The target is a putative acetyltransferase from Donghicola, possibly a single domain of it.

Target sequence: MSAQLTLAVSEDYPRLAPLMEALDIEIGVAHDAVAREAAIMPLLEGSPLGAVYIIGPTRAPIGFLVMTLTWSLDYGGIMASVREIYVRPGVRGRGIAPEALTALVAPLRAGGVRALGIEIDPSNSTGQSVYARALFQPRPSVSMMVRKL

Starting minibinder sequence: GKKIKLKINKKIIGELDKKDPNVKIFKRLLKFVKEYLDKKKSLSPEEKMRYKFMIKMRYENLAKRVSESKSSTVPKLKELLKELKKTIDEIQKE

The predicted pose of the binder on its target:
Amino acid sequence: MSAQLTLAVSEDYPRLAPLMEALDIEIGVAHDAVAREAAIMPLLEGSPLGAVYIIGPTRAPIGFLVMTLTWSLDYGGIMASVREIYVRPGVRGRGIAPEALTALVAPLRAGGVRALGIEIDPSNSTGQSVYARALFQPRPSVSMMVRKL
Amino acid sequence: GKKIKLKINKKIIGELDKKDPNVKIFKRLLKFVKEYLDKKKSLSPEEKMRYKFMIKMRYENLAKRVSESKSSTVPKLKELLKELKKTIDEIQKE
Repeated sequence: MSAQLTLAVSEDYPRLAPLMEALDIEIGVAHDAVAREAAIMPLLEGSPLGAVYIIGPTRAPIGFLVMTLTWSLDYGGIMASVREIYVRPGVRGRGIAPEALTALVAPLRAGGVRALGIEIDPSNSTGQSVYARALFQPRPSVSMMVRKL
Repeated sequence: GKKIKLKINKKIIGELDKKDPNVKIFKRLLKFVKEYLDKKKSLSPEEKMRYKFMIKMRYENLAKRVSESKSSTVPKLKELLKELKKTIDEIQKE
């Protein structure tokens, strides 16, 4: 089954906002609606740095994903990285998320993008297994340390 | 180097229904294409690749949304998309 995937635009934000709040709650992050909107709206309006996709029908989304484009030393070119992916809990276990990721492959390859990555919670072993079956391979053990500027 | 010029019928743009969401999307895409053309001499090769990819994706998305629309604006938007596609195709050949 192929997940329906549609590039999101600014007019889709009211339908995306509740899903983004739901993700924040699920992962234990304090949801700040103002900061969330400010961070996401440039991607919705158009950016060379990334995009947001709607998963499911555009008028009744069941999920979303956020993708950024970066230069990768490992792959010698542009890499696409899925920073967030969310599917409503009531429809999980149906392969929707891996099929959405798979739907990105052909257009990314056609555009010269060398790799597709996904950020996953390391404590989610079930999710890791699902993405491995979708041909994602773990990278060597590394951690990101961040200093806010 | 070769200069790509954005050629769009401004009279048709002036006739568009501003309340149609697809008109807003078209104007944002037009602005994004113009931004690329204005900046490209100063962009790195990887920045150009990111712009080209996103231009193509946003064009295809709008073309799909317009094809699904029943708005009276659709014929004018299709004409403008046809014109814009010529510029986008030149950009992709770079």

All the structures and binding outcomes described here are computed predictions, and none is a measurement.

In the first round, I25Q probably impairs binding. The binder's Ile25, in its second helix, rests against Val9 in a target loop. Glutamine still reaches that valine, but its polar amide may be a poorer partner for a hydrocarbon side chain. Elsewhere, the binder's Met54 gains contact with target Gly50 and Ala51, while its Arg65 slips off Val9. The starting design remains the best design so far.

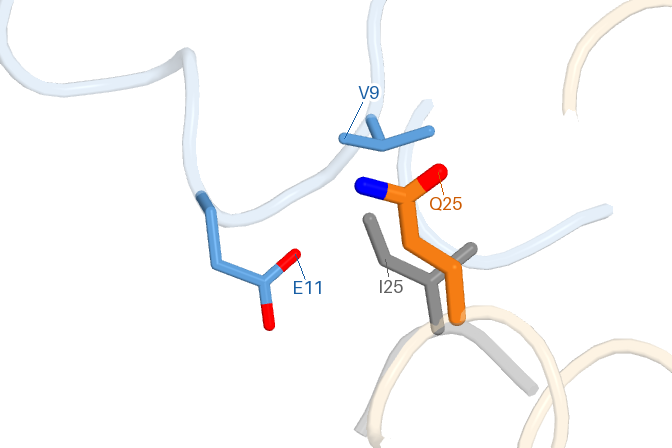
I25Q is shown near target Val9 and Glu11, with the old side chain gray, the new one orange and target residues blue. Each close-up shows one of several predicted models, with close polar atoms joined by dashes; the description keeps to bonds found in a majority of the models.

Round 2 combines F32A+N61Q, which pushes predicted binding sharply downward and leaves no reliable bound arrangement. The binder's Phe32, in the second helix, normally covers target Ser47 and Pro48, while its Asn61, in the third, hydrogen-bonds to the backbone of target Leu7. Alanine removes the ring, and glutamine carries the amide one carbon farther out. Either could be costly, and both are dropped.

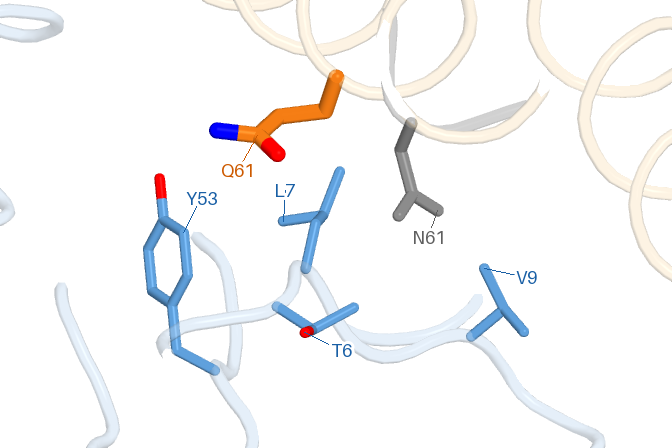
N61Q is shown with target Thr6, Leu7, Val9 and Tyr53.

For E46I, in round 3, the predicted outcome is a large loss of affinity. The binder's Glu46, early in the third helix, lies against target Trp71, and so does the isoleucine. Farther away, binder Arg28 loses its packing on target Glu45, and binder Arg65 its packing on target Val9. These changes hardly explain so large an effect, though the site may prefer a flexible, charged side chain to a branched, greasy one. Glu46 stays.

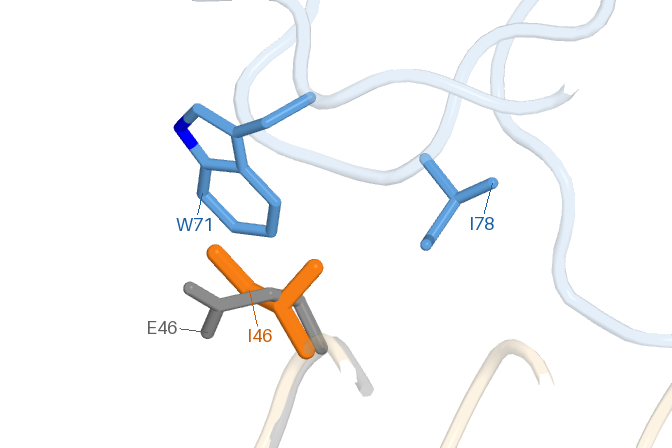
E46I is shown beside target Trp71 and Ile78.

According to the prediction, the F53Y variant of round 4 binds the target worse than the best design so far. The binder's Phe53, in the third helix, sits against target Leu69, Leu108 and Gly111. Tyrosine keeps these neighbors and adds Val113, so lost packing is not the evident cause. More plausibly, its hydroxyl gives up water without finding a partner in this nonpolar patch. Phenylalanine is retained.

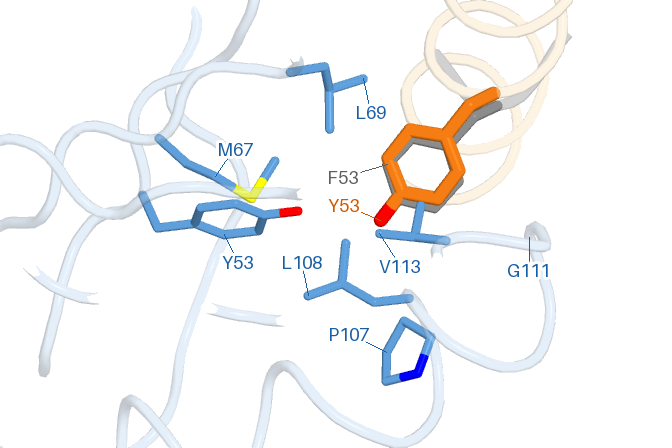
F53Y is shown among target residues including Leu69, Pro107, Leu108, Gly111 and Val113.

The computed verdict on M49I+R50I, in round 5, is that it destabilizes binding. In the binder's third helix, isoleucine at 49 preserves methionine's contact with target Ile78. Isoleucine at 50 keeps arginine's contact with target Pro48 but trades Leu69 for Ile78. Binder Phe32 also leaves target Ser47. Adjacent β-branched residues may fit the helix poorly and shift its seating, and neither is kept.

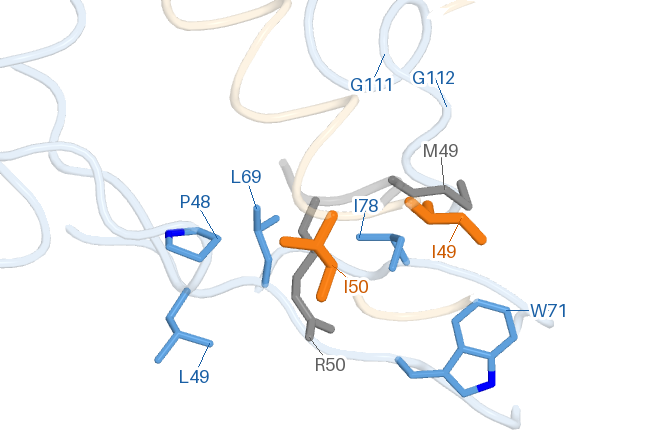
M49I and R50I are shown with target residues including Pro48, Leu69, Trp71 and Ile78.

In round 6, K24R+R50G+N61V+K64Y probably impairs binding severely, and the model cannot place the binder with confidence. The binder's Lys24 and Lys64 only graze target Glu11 and Thr6, respectively. The other mutations remove more: glycine erases the side chain lying on target Pro48 and Leu69, and valine cannot make Asn61's hydrogen bond. Those are the likelier culprits, but the whole set is discarded.

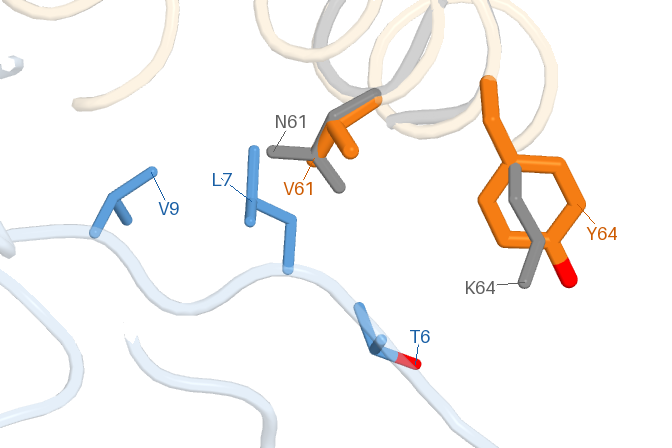
N61V and K64Y are shown near target Thr6, Leu7 and Val9, with the variant laid onto the earlier design's pose.

Round 7 brings P21K+N61W, which moves predicted binding downward. The binder's Pro21 merely brushes target Glu11, whereas lysine forms a salt bridge with target Asp12, close to the like charge of target Arg15. Tryptophan spreads over target Thr6, Leu7 and Val9 but forfeits the hydrogen bond to Leu7. Binder Arg65 also loses its own bond to Leu7, its packing on Val9 and its salt bridge to Asp12. Added bulk seems a poor exchange for this polar network, and the pair is dropped.

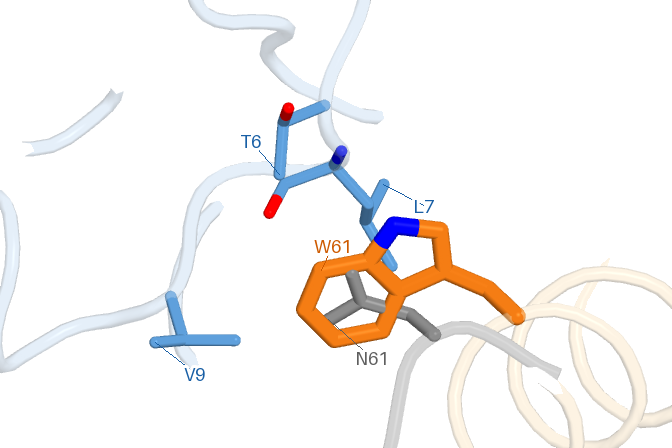
N61W is shown against target Thr6, Leu7 and Val9.

For R28Y+R50H, in round 8, the prediction is a steep loss of affinity, with no dependable docking. The binder's Arg28, in the second helix, forms a salt bridge with target Glu11 and leans on Glu45, and neutral tyrosine cannot replace that charge pairing. Histidine at binder position 50 may also fit differently over target Pro48 and Leu69. Their effects cannot be separated, and both arginines stay.

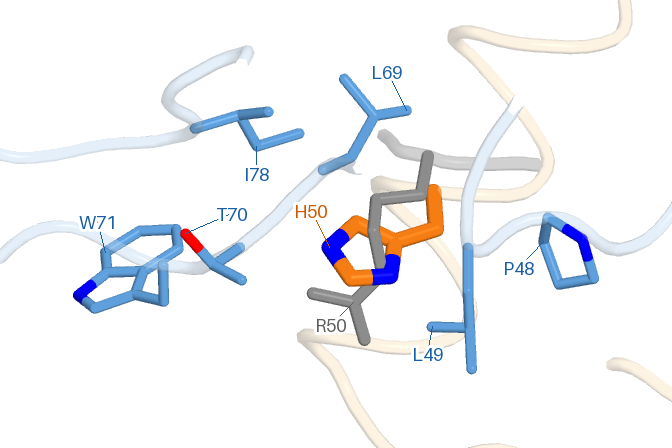
R50H is shown with target residues including Pro48, Leu69, Trp71 and Ile78.

The F26L variant of round 9 is predicted to bind better than the best design so far. Neither phenylalanine nor leucine at this position in the binder's second helix makes lasting contact with the target, so the contacts do not explain the gain. Leucine may help the binder's own helices settle together. F26L is carried forward.

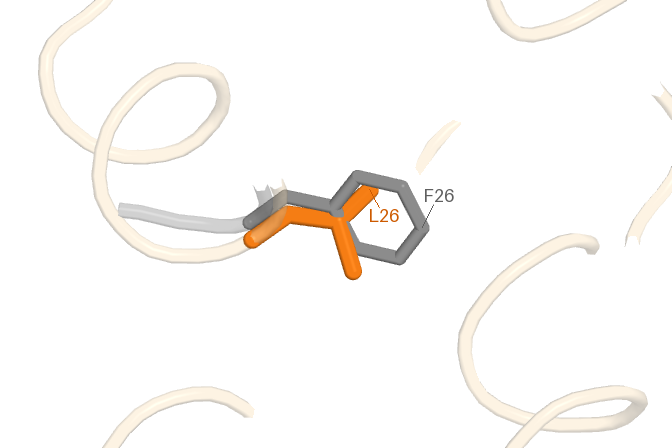
F26L is shown with no target residue close enough to be drawn.

In round 10, E46D+K64I is computed to be strongly destabilizing for binding, and no trustworthy complex emerges. Aspartate keeps the charge of binder Glu46 but offers less chain to lay against target Trp71, and it is a poorer helix former. Isoleucine replaces a binder lysine that only skims target Leu5 and Thr6. Given round 3, position 46 is a reasonable suspect, though an unproven one. Neither mutation is adopted.

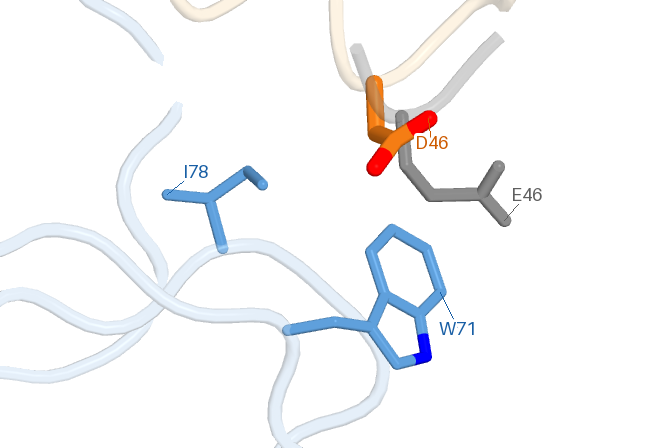
E46D is shown next to target Trp71 and Ile78.

Round 11 tries I25V+F53S+M54E+N61F, which probably weakens binding greatly and yields no convincing placement. Valine shortens the binder side chain on target Val9, and serine removes the ring from the patch around target Leu108. Glutamate puts a charge where Met54 meets target Pro48 and Leu69, while phenylalanine cannot hydrogen-bond to target Leu7. Several of these changes could do harm, and all are rejected.

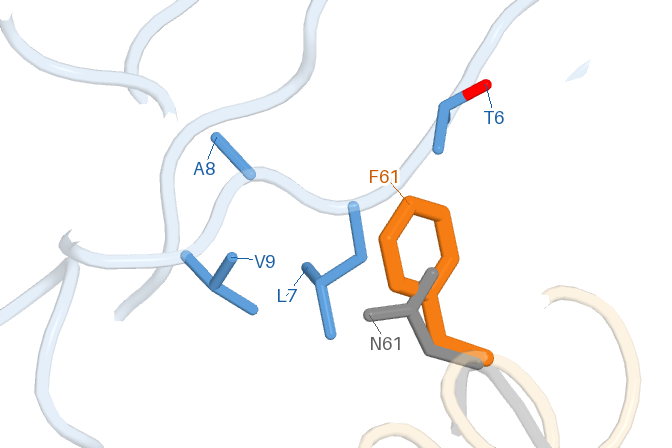
N61F is shown near target Thr6, Leu7, Ala8 and Val9, with the variant laid onto the earlier design's pose.

In round 12, Y51H+F53L shifts predicted binding downward. Histidine preserves the contact that Tyr51, in the binder's third helix, makes with target Pro48. Leucine still touches target Leu69, Gly111 and Val113 but no longer reaches Leu108, and binder Phe32 loses target Gly46 and Ser47. The smaller side chains may fill this surface less well, so the originals remain.

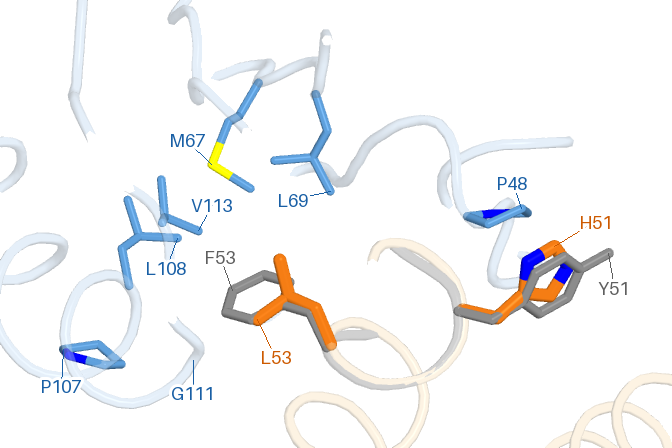
Y51H and F53L are shown with target residues including Pro48, Leu69, Leu108 and Val113.

For R28L+K56S, in round 13, the expected outcome is a loss of affinity. Leucine keeps binder Arg28's packing on target Glu45 but gives up the salt bridge to Glu11. Binder position 56 has no persistent target contact with either side chain. Binder Asn61 and Arg65 also lose their hydrogen bonds to target Leu7, suggesting that the salt bridge may help hold the binder in register. The pair is set aside.

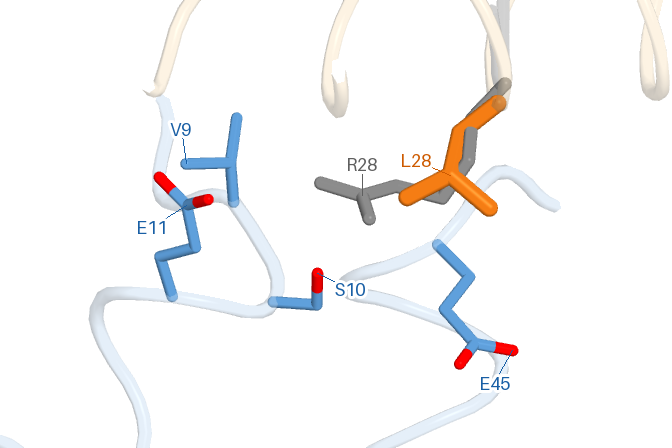
R28L is shown near target Val9, Ser10, Glu11 and Glu45.

According to the prediction, the G14D+M57E variant of round 14 binds better than the best design so far. In the binder's third helix, Met57 rests on target Pro107, whereas glutamate hydrogen-bonds to target Tyr53, whose hydroxyl suits a carboxylate. Binder Met49 gains target Gly112 and Val113, while binder Phe53 loses Gly111 and Val113. The new hydrogen bond is an attractive explanation, but Asp14, though it makes no steady target contact, could help by firming up the binder's first helix. Both mutations are carried forward.

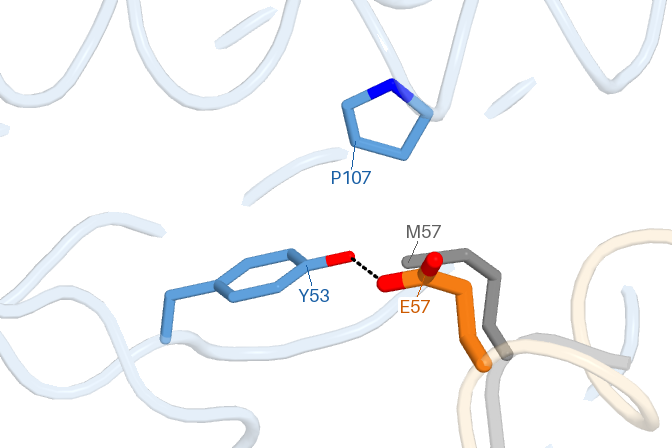
M57E is shown with target Tyr53 and Pro107.

The computed verdict on M49S+M54S, in round 15, is that it greatly destabilizes binding. The binder's Met49 covers target Ile78, Gly112 and Val113, and its Met54 covers target Pro48, Gly50, Ala51 and Leu69. The serines scarcely reach the surface, and binder Phe32 loses target Gly46 and Ser47 as well. Short polar side chains presumably leave this largely nonpolar area unfilled. Both methionines stay.

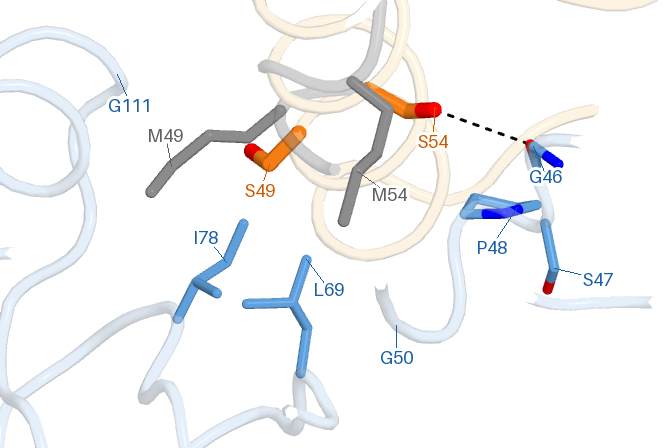
M49S and M54S are shown with target residues including Gly46, Ser47, Pro48, Leu69 and Ile78.

In round 16, R28N+E46L+E57L+N61L probably impairs binding heavily, leaving the binder's position uncertain. The mutations remove the binder groups that pair with target Glu11, Tyr53 and the Leu7 backbone, and replace the glutamate beside target Trp71. Leucine offers packing but no side-chain hydrogen bonds, which likely matters at these sites. None is kept.

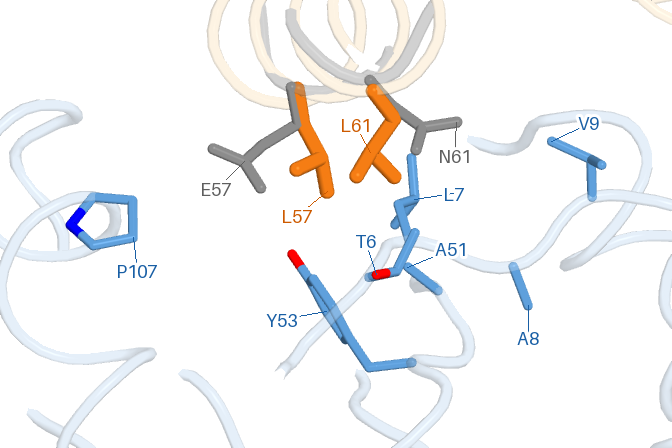
E57L and N61L are shown near target Leu7, Val9, Tyr53 and Pro107, with the variant laid onto the earlier design's pose.

Round 17 pairs M49E+N61P, which drives predicted binding far downward, without a credible bound structure. Glutamate brings a charge to the binder position facing target Ile78 and Val113. Proline removes the amide that bonds to target Leu7 and may kink the binder's third helix. Either could account for the result, and both are dropped.

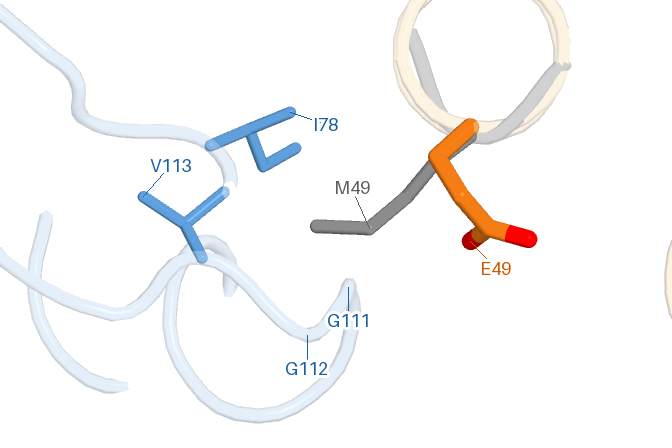
M49E is shown with target Ile78, Gly111, Gly112 and Val113.

For I25Q+K40R+R50P+R58H, in round 18, the predicted outcome is a gain of affinity. Binder Gln25 still touches target Val9, and position 40 remains without steady target contact. Pro50 keeps arginine's packing on target Pro48 and Ile78 but gives up Leu69, including a backbone hydrogen bond. Proline may be tolerated here because it lies near the start of the helix. His58 stays against target Leu7 and Gly46 without arginine's bond to the Glu45 backbone, and binder Phe53 shifts from target Leu69 to Pro107. These contacts do not clearly explain the gain. Since I25Q alone was unfavorable in round 1, either its effect depends on context or the other mutations outweigh it. All four are kept.

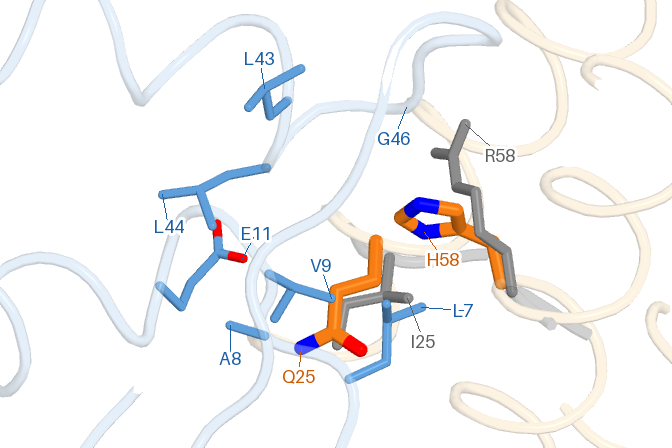
I25Q and R58H are shown with target residues including Leu7, Val9, Glu11 and Gly46.

The best design overall carries G14D+I25Q+F26L+K40R+R50P+M57E+R58H. It is predicted to bind far better than the starting design, with a confidently modelled interface.

Final sequence: GKKIKLKINKKIIDELDKKDPNVKQLKRLLKFVKEYLDKRKSLSPEEKMPYKFMIKEHYENLAKRVSESKSSTVPKLKELLKELKKTIDEIQKE

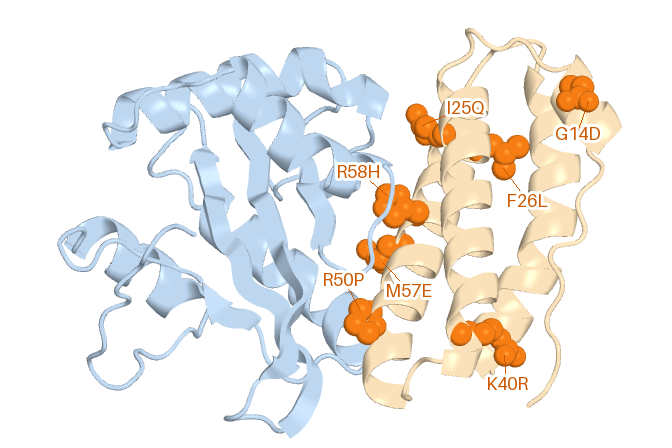
The whole final complex is shown with the target pale blue, the binder pale orange and the side chains that differ from the start as orange spheres.

For this target, the predictions favor a binder whose second and third helices combine nonpolar packing with well-placed polar groups. The packing comes from binder Phe32 and Tyr51 at the target's Pro48 loop, Met49 on Ile78 and Val113, Met54 around Ala51 and Leu69, and Phe53 against Pro107 and Leu108. These positions appear to need sizable, mostly hydrophobic side chains, and at 53 phenylalanine is preferred to tyrosine.

On the polar side, the models favor binder Arg28 opposite target Glu11, Glu57 bonded to target Tyr53, and Asn61 and Arg65 on the target's Leu7 backbone, with Arg65 also pairing with Asp12. Every variant replacing Asn61 fares worse, although each carries other mutations too. Glutamate is favored at binder position 46, beside target Trp71. Gln25, Pro50 and His58 are supported only as part of a combination, while Leu26 shows that a residue without steady target contact can improve predicted binding.

The predictions argue against shrinking or charging the binder's methionines and against trading its salt bridges and hydrogen bonds for hydrophobic bulk.